The target is a bacterial thioredoxin-like fold domain-containing protein.

Target sequence: MPLIMLMLLGAIAPAWGDELVMFGQQGCPYCAAWNREIGKIYDKTDEAKQVPLRRVDIHAERPADLRAVAGIHFTPTFVVMHCGREAARIVGYAGQELFWEQLDAALASIKKTTPAASPAPCSS

Starting nanobody, numbered sequentially along the chain: QVQLVESGGGLVQAEGSLRLSCLVSGDYSDDYILGWYRQAPGKQREFVARIFSSGGTNYADSVRGRFTISKDNSKKTLYLQMGSLQPEDTAVYYCRLISKKYYWGQGTQVTVSS

Predicted structure:
Amino acid sequence: MPLIMLMLLGAIAPAWGDELVMFGQQGCPYCAAWNREIGKIYDKTDEAKQVPLRRVDIHAERPADLRAVAGIHFTPTFVVMHCGREAARIVGYAGQELFWEQLDAALASIKKTTPAASPAPCSS
Amino acid sequence: QVQLVESGGGLVQAEGSLRLSCLVSGDYSDDYILGWYRQAPGKQREFVARIFSSGGTNYADSVRGRFTISKDNSKKTLYLQMGSLQPEDTAVYYCRLISKKYYWGQGTQVTVSS
């Protein structure tokens, strides 16, 4: 009997890693501003260690793991994904200071709902 | 190569003030983040404050309103003005640069006595 059942694609679960999803589009001036002011160095920040950046074009087919993320009406819109679910949303880009305050608040809120000290995997 | 040298630490009584300096030498890009972190004995290093190349600032909640970060581009120096110091602010304070690479200073001790 072939072991095709052991190759069930169900063993390829969606990543439970947290991420920052940037919904953007071509020709978006505020997306360009974010890319210039934040995007060049984002991957080196402590925030990016917790929520690596993922870029999604609002006009492309929505990735399967983001189907539940609805109501993206403006670009850029940033969605903090925690345990496969939207935990917070930042609509638009109004400059570095506000962006970091909003992102850090979102990450702090995740920390409060995830128990202590060790990097806890998503429960349930 | 970039180097960061902190100074200005010391012993201060509670409710007192200190100003930390971080001299930043070497070449780095125009897009950067400069910041201060601290580590108390037996604790993880934690974020204190940062200043962006645009001039905007961001503070940890525990220091907001008491500490002020600033930079002097002509002196290539980052500052942390610390006011209303409390014993829980006792730590080694580190300067950090995030640019194409990131760099840490060696730290300066701040001790706040009750």

All structures and outcomes here came from a prediction model, and no binding was measured.

## Design 1: D31T

The binder's D31, in CDR1, formed a salt bridge with the target's K40. D31T was flagged as probably tighter than the starting sequence, and it became the parent sequence. T31 packed against target K40 and I41. Threonine's methyl group may suit the hydrocarbon parts of those side chains well enough to outweigh the lost charge pair.

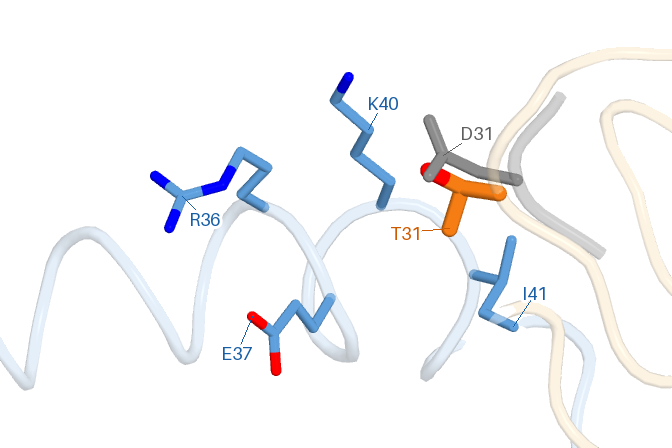
D31T beside target R36, E37, K40 and I41, with the old side chain gray, the new one orange and target residues blue. Only one of the repeated predictions is pictured each time, with dashes for its possible hydrogen bonds; the text goes by what most predictions agree on, which may be fewer bonds.

## Design 2: I33E

The binder's I33, also in CDR1, rested against target I41 and W100. The binder bearing I33E was predicted to engage the target far less tightly than the parent sequence did. The model could no longer place it with confidence. A carboxylate between two hydrophobic side chains would probably give up its water without gaining a partner.

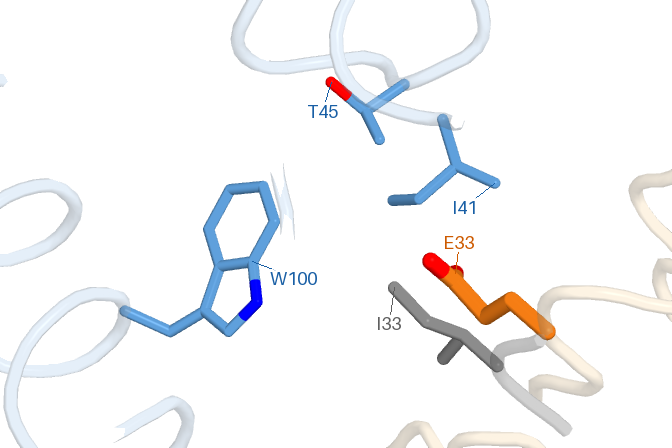
I33E with target I41, T45 and W100.

## Design 3: F52W

In CDR2, the binder's F52 lay against target Q96, E97 and W100. Next to the parent sequence, the F52W variant was predicted to bind much worse. No reliable complex emerged. Tryptophan kept the aromatic character but added bulk, which suggests that room against this target helix was limited.

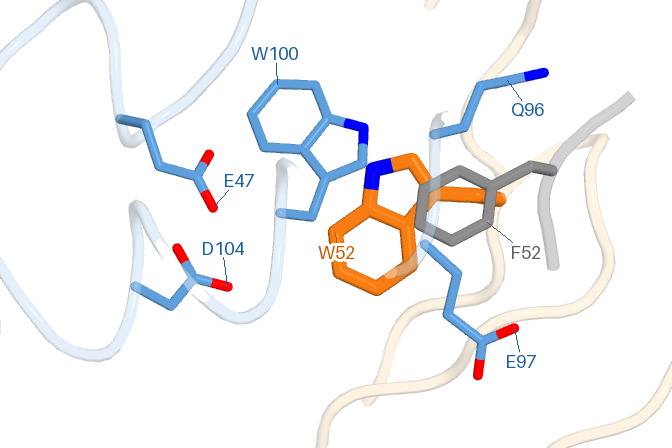
F52W with target E47, Q96, E97, W100 and D104.

## Design 4: T31F+R50N+Y102K

The binder's T31 packed against target K40 and I41. Its R50, in CDR2, formed salt bridges with target E47 and D104 and leaned on W100. Its Y102, in CDR3, lay against target K44 and hydrogen-bonded to the backbone of K44 and T45.

The modelled complex with T31F+R50N+Y102K was far weaker than that of the parent sequence, and its geometry was uncertain. Losing both arginine salt bridges was a plausible cause, but so were crowding at position 31 and a new lysine near target K44.

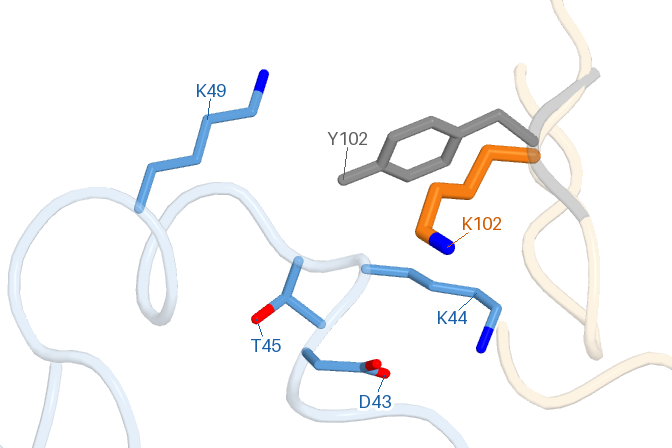
Y102K, overlaid on the parent's pose, with target D43, K44, T45 and K49.

## Design 5: Y102F

This change removed only the hydroxyl of binder Y102, the residue hydrogen-bonded to the target backbone at K44 and T45. Y102F came out as probably looser than the parent sequence. It had no dependable pose to inspect. Phenylalanine cannot make side-chain hydrogen bonds, so I suspect this spot favored a polar group over a bare ring.

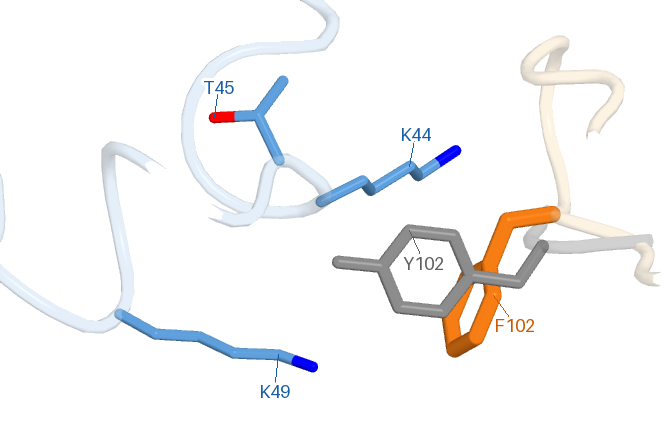
Y102F with target K44, T45 and K49.

## Design 6: Y32I+I33L+S53A

In CDR1, binder Y32 grazed target I41, while I33 packed against I41 and W100. In CDR2, S53 just reached target Q96. The binder bearing Y32I+I33L+S53A was expected to engage the target much less tightly than the parent sequence did.

Its position on the target was unresolved. I33 had the most substantial contacts of the three, and leucine's different branching may have spoiled that fit, though this design could not single out any one change.

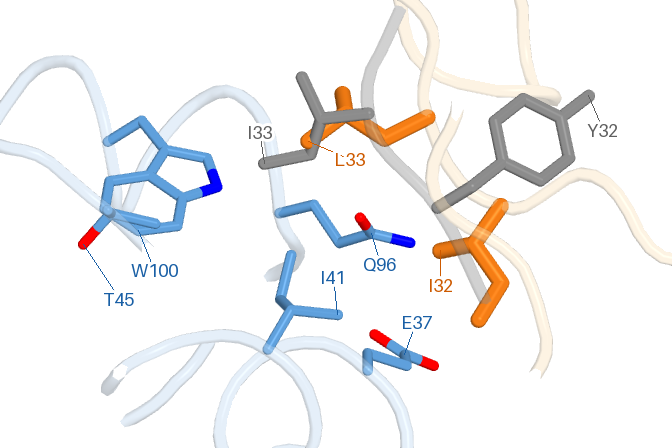
I33L and Y32I with target E37, I41, T45, Q96 and W100.

## Design 7: Y32D+S99A+K100G

All three binder residues made only light contact: Y32 with target I41, and the CDR3 residues S99 with I41 and K44, and K100 with K44. Next to the parent sequence, the Y32D+S99A+K100G variant was predicted to bind worse.

The model did not settle on a pose, and such marginal contacts do not explain the loss. A charge near target I41 or a more flexible CDR3 might have contributed.

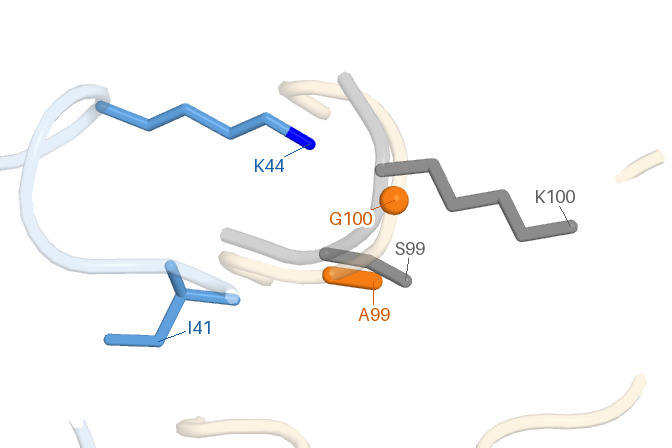
S99A and K100G with target I41 and K44.

## Design 8: R50I

Here binder R50, which bridged target E47 and D104 and lay against W100, was changed alone. The R50I complex was computed to hold together far less tightly than that of the parent sequence. No trustworthy arrangement was found. Isoleucine offers a hydrophobic surface but has neither the reach nor the charge to pair with the two acids, which probably mattered greatly.

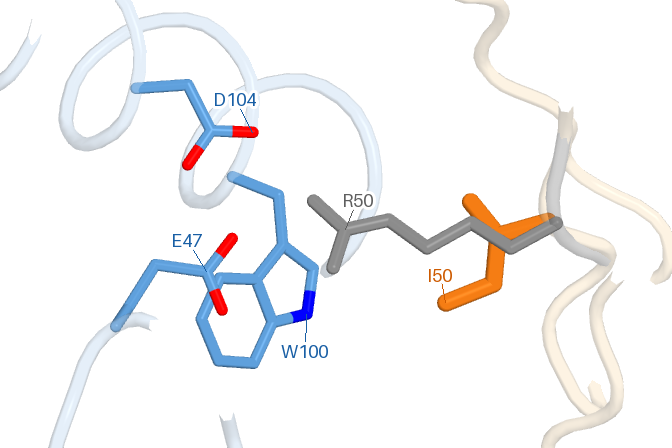
R50I, overlaid on the parent's pose, with target E47, W100 and D104.

## Design 9: R50S+G56E+I98S

Besides R50, with its two salt bridges, this design changed binder G56 in CDR2, which brushed target E97, and I98 in CDR3, which packed against target I41 and T45. R50S+G56E+I98S was flagged as probably much looser than the parent sequence.

The binder could not be docked convincingly. Given design 8, losing the arginine may have been enough. An acid beside target E97 and reduced packing at position 98 were possible further costs.

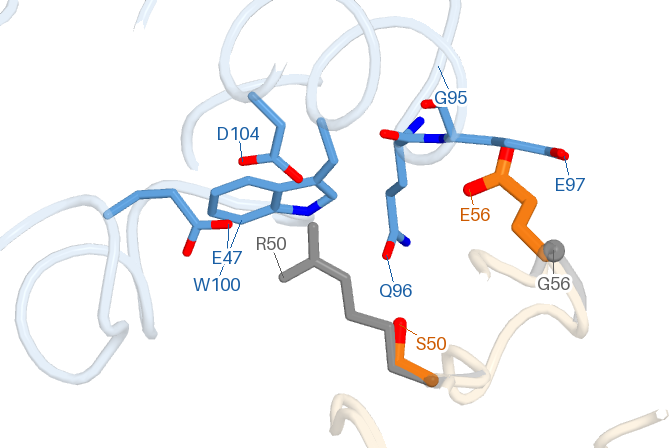
R50S and G56E, overlaid on the parent's pose, with target E47, G95, Q96, E97, W100 and D104.

## Design 10: K101D

The binder's K101, in CDR3, sat at the fringe of the interface, in slight contact with target K44. The binder bearing K101D was predicted to engage the target more tightly than the parent sequence did, and the change was carried forward alongside D31T.

D101 also only skimmed K44, with no salt bridge. The contacts therefore gave no clear explanation, but replacing a positive charge with a negative one near a lysine may have helped at a distance.

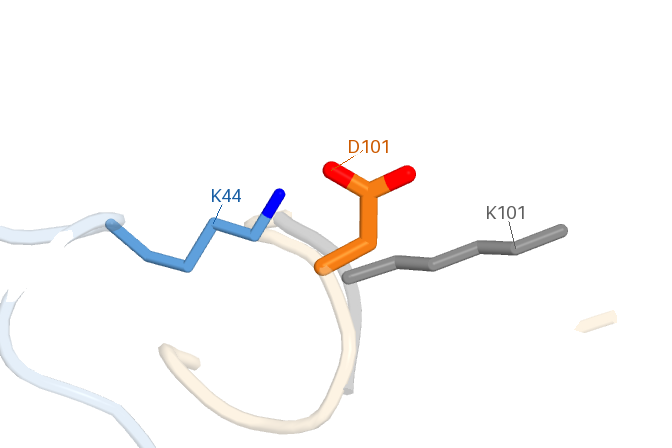
K101D with target K44.

## Design 11: N58F

The binder's N58, in CDR2, lightly touched target E97, W100 and E101. Next to the parent sequence, the N58F variant was expected to bind far worse. Its placement was too uncertain to read contacts from. A large nonpolar ring was probably a poor neighbor for two glutamates, where a small amide could fit and offer hydrogen bonds.

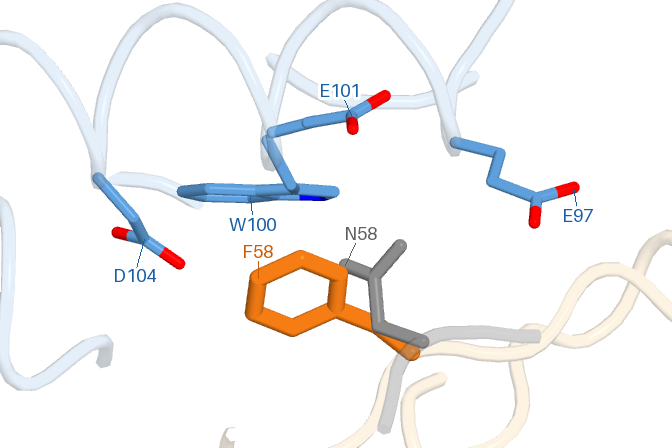
N58F with target E97, W100, E101 and D104.

## Design 12: Y32F

Binder Y32, with its glancing contact to target I41, was now changed alone. The Y32F complex was modelled as about as tight as that of the parent sequence, and the change was not kept. F32 brushed target I41 and Q96, so the tyrosine hydroxyl apparently contributed little.

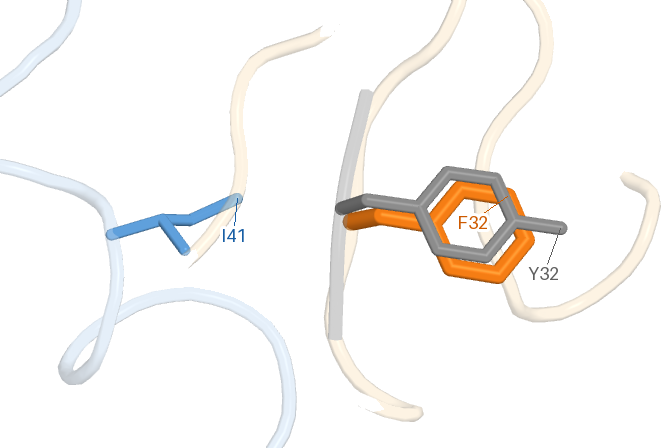
Y32F with target I41.

## Design 13: F52L

This design returned to binder F52, which packed against target Q96, E97 and W100. F52L was flagged as probably much tighter than the parent sequence, and it became the new parent.

L52 kept all three partners. Elsewhere on the binder, S54 came to rest against target Q96, and the framework residue R64 gained a salt bridge with target E101. Together with F52W, this suggested a size preference: a smaller hydrophobic side chain may have let the binder seat more closely against the helix.

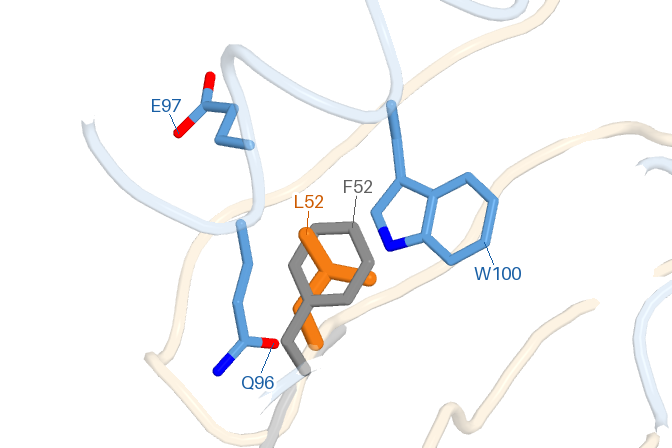
F52L with target Q96, E97 and W100.

## Design 14: S54N+K100D+Y102D

In the current parent, binder S54 packed against target Q96, and K100 had a backbone-mediated hydrogen bond with target K44. Y102 lay against K44 but no longer made its earlier hydrogen bonds. The binder bearing S54N+K100D+Y102D was predicted to engage the target more tightly than the parent sequence did, and all three changes were kept.

N54 still packed against Q96, while D100 and D102 only grazed K44. The binder's R96 gained a hydrogen bond to the K44 backbone. A more acidic CDR3 may have suited this lysine, as in design 10, and the tyrosine may have been easier to spare without its hydrogen bonds. No single change could be credited.

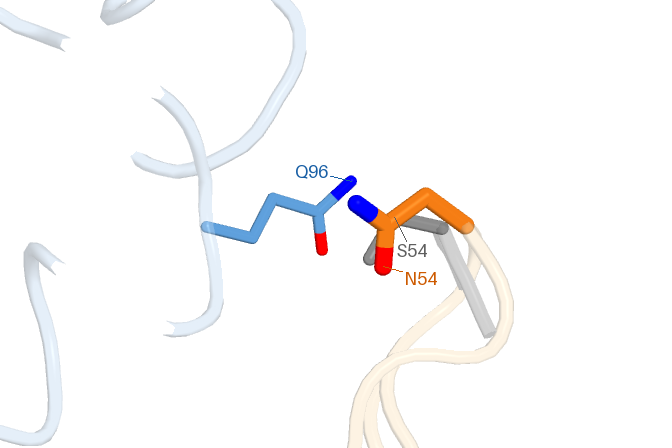
S54N with target Q96.

## Design 15: R50G

Binder R50 still paired with target E47 and D104 and packed against W100. Next to the parent sequence, the R50G variant was predicted to bind much worse. The model lost confidence in the complex, as with every other replacement here. The gains made elsewhere apparently could not make up for the missing arginine.

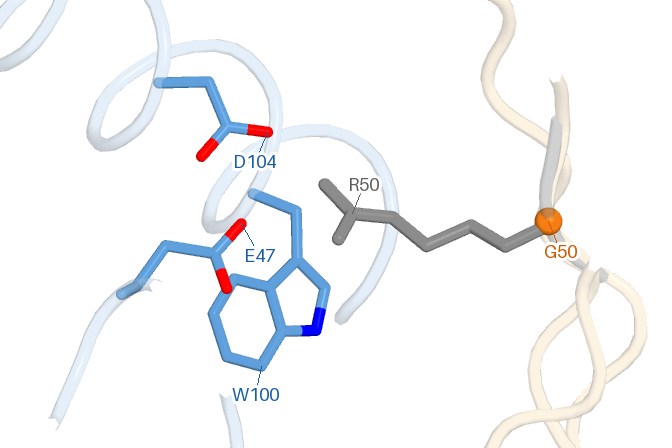
R50G, overlaid on the parent's pose, with target E47, W100 and D104.

## Design 16: N58K

By now, binder N58 hydrogen-bonded to the backbone of target E97, and it both packed against and hydrogen-bonded to E101. The N58K complex was computed to be less tight than that of the parent sequence.

K58 formed a salt bridge with target D104, and binder Y37 gained packing and a hydrogen bond with target D46. However, binder R50 lost its contacts with target E47 and W100, and N54 no longer packed against Q96. The long lysine may have competed with R50 for D104 and shifted the binder. As with N58F, a larger side chain seemed to fit less well than asparagine.

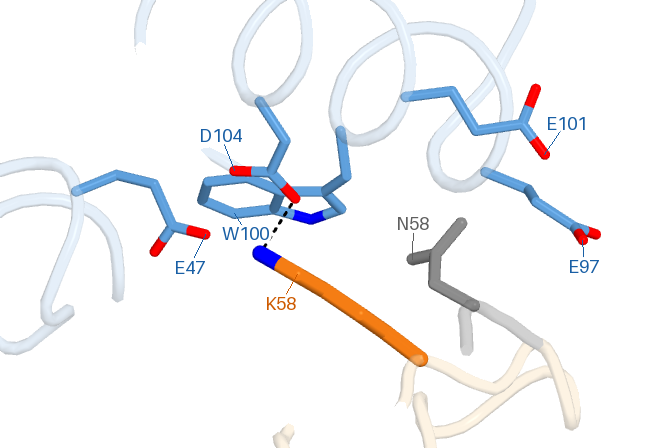
N58K with target E47, E97, W100, E101 and D104.

## What the predictions favor

The best overall was design 14, carrying D31T+F52L+S54N+K100D+K101D+Y102D. It had a confidently modelled interface and was predicted to bind far better than the starting nanobody.

Final sequence: QVQLVESGGGLVQAEGSLRLSCLVSGDYSDTYILGWYRQAPGKQREFVARILSNGGTNYADSVRGRFTISKDNSKKTLYLQMGSLQPEDTAVYYCRLISDDDYWGQGTQVTVSS

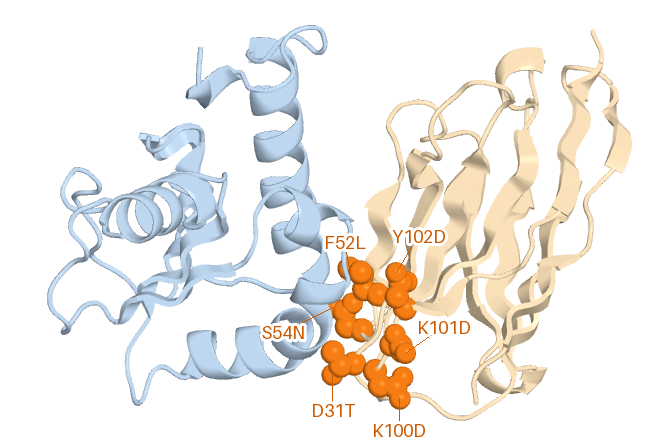
The final complex, with the target pale blue, the binder pale orange and side chains that differ from the start as orange spheres.

The predictions favored arginine at binder position 50, bridging target E47 and D104 beside W100. Around it they favored moderately sized hydrophobic side chains: I33 against target I41 and W100, and L52 against Q96, E97 and W100. Binder I98 also packed against target I41, K44 and T45, though it was never changed alone.

Compact polar residues suited the edges. Binder T31 packed against target E37, K40 and I41 and hydrogen-bonded to the R36 backbone, N58 bonded to E97 and E101, and S53 and N54 met Q96. Binder R64 and R96 added salt bridges to target E101 and D46, although R96 also sat near the like-charged K49. Aspartates at binder positions 100 to 102 appeared to suit the surroundings of target K44, with only D101 tested separately.

The predictions argued against replacing binder R50, putting an acid at 33, enlarging 52, or placing a bulky or long side chain at 58, even one that gains a salt bridge. They also disfavored a bare aromatic ring at 102 where tyrosine had been hydrogen-bonding to the target backbone.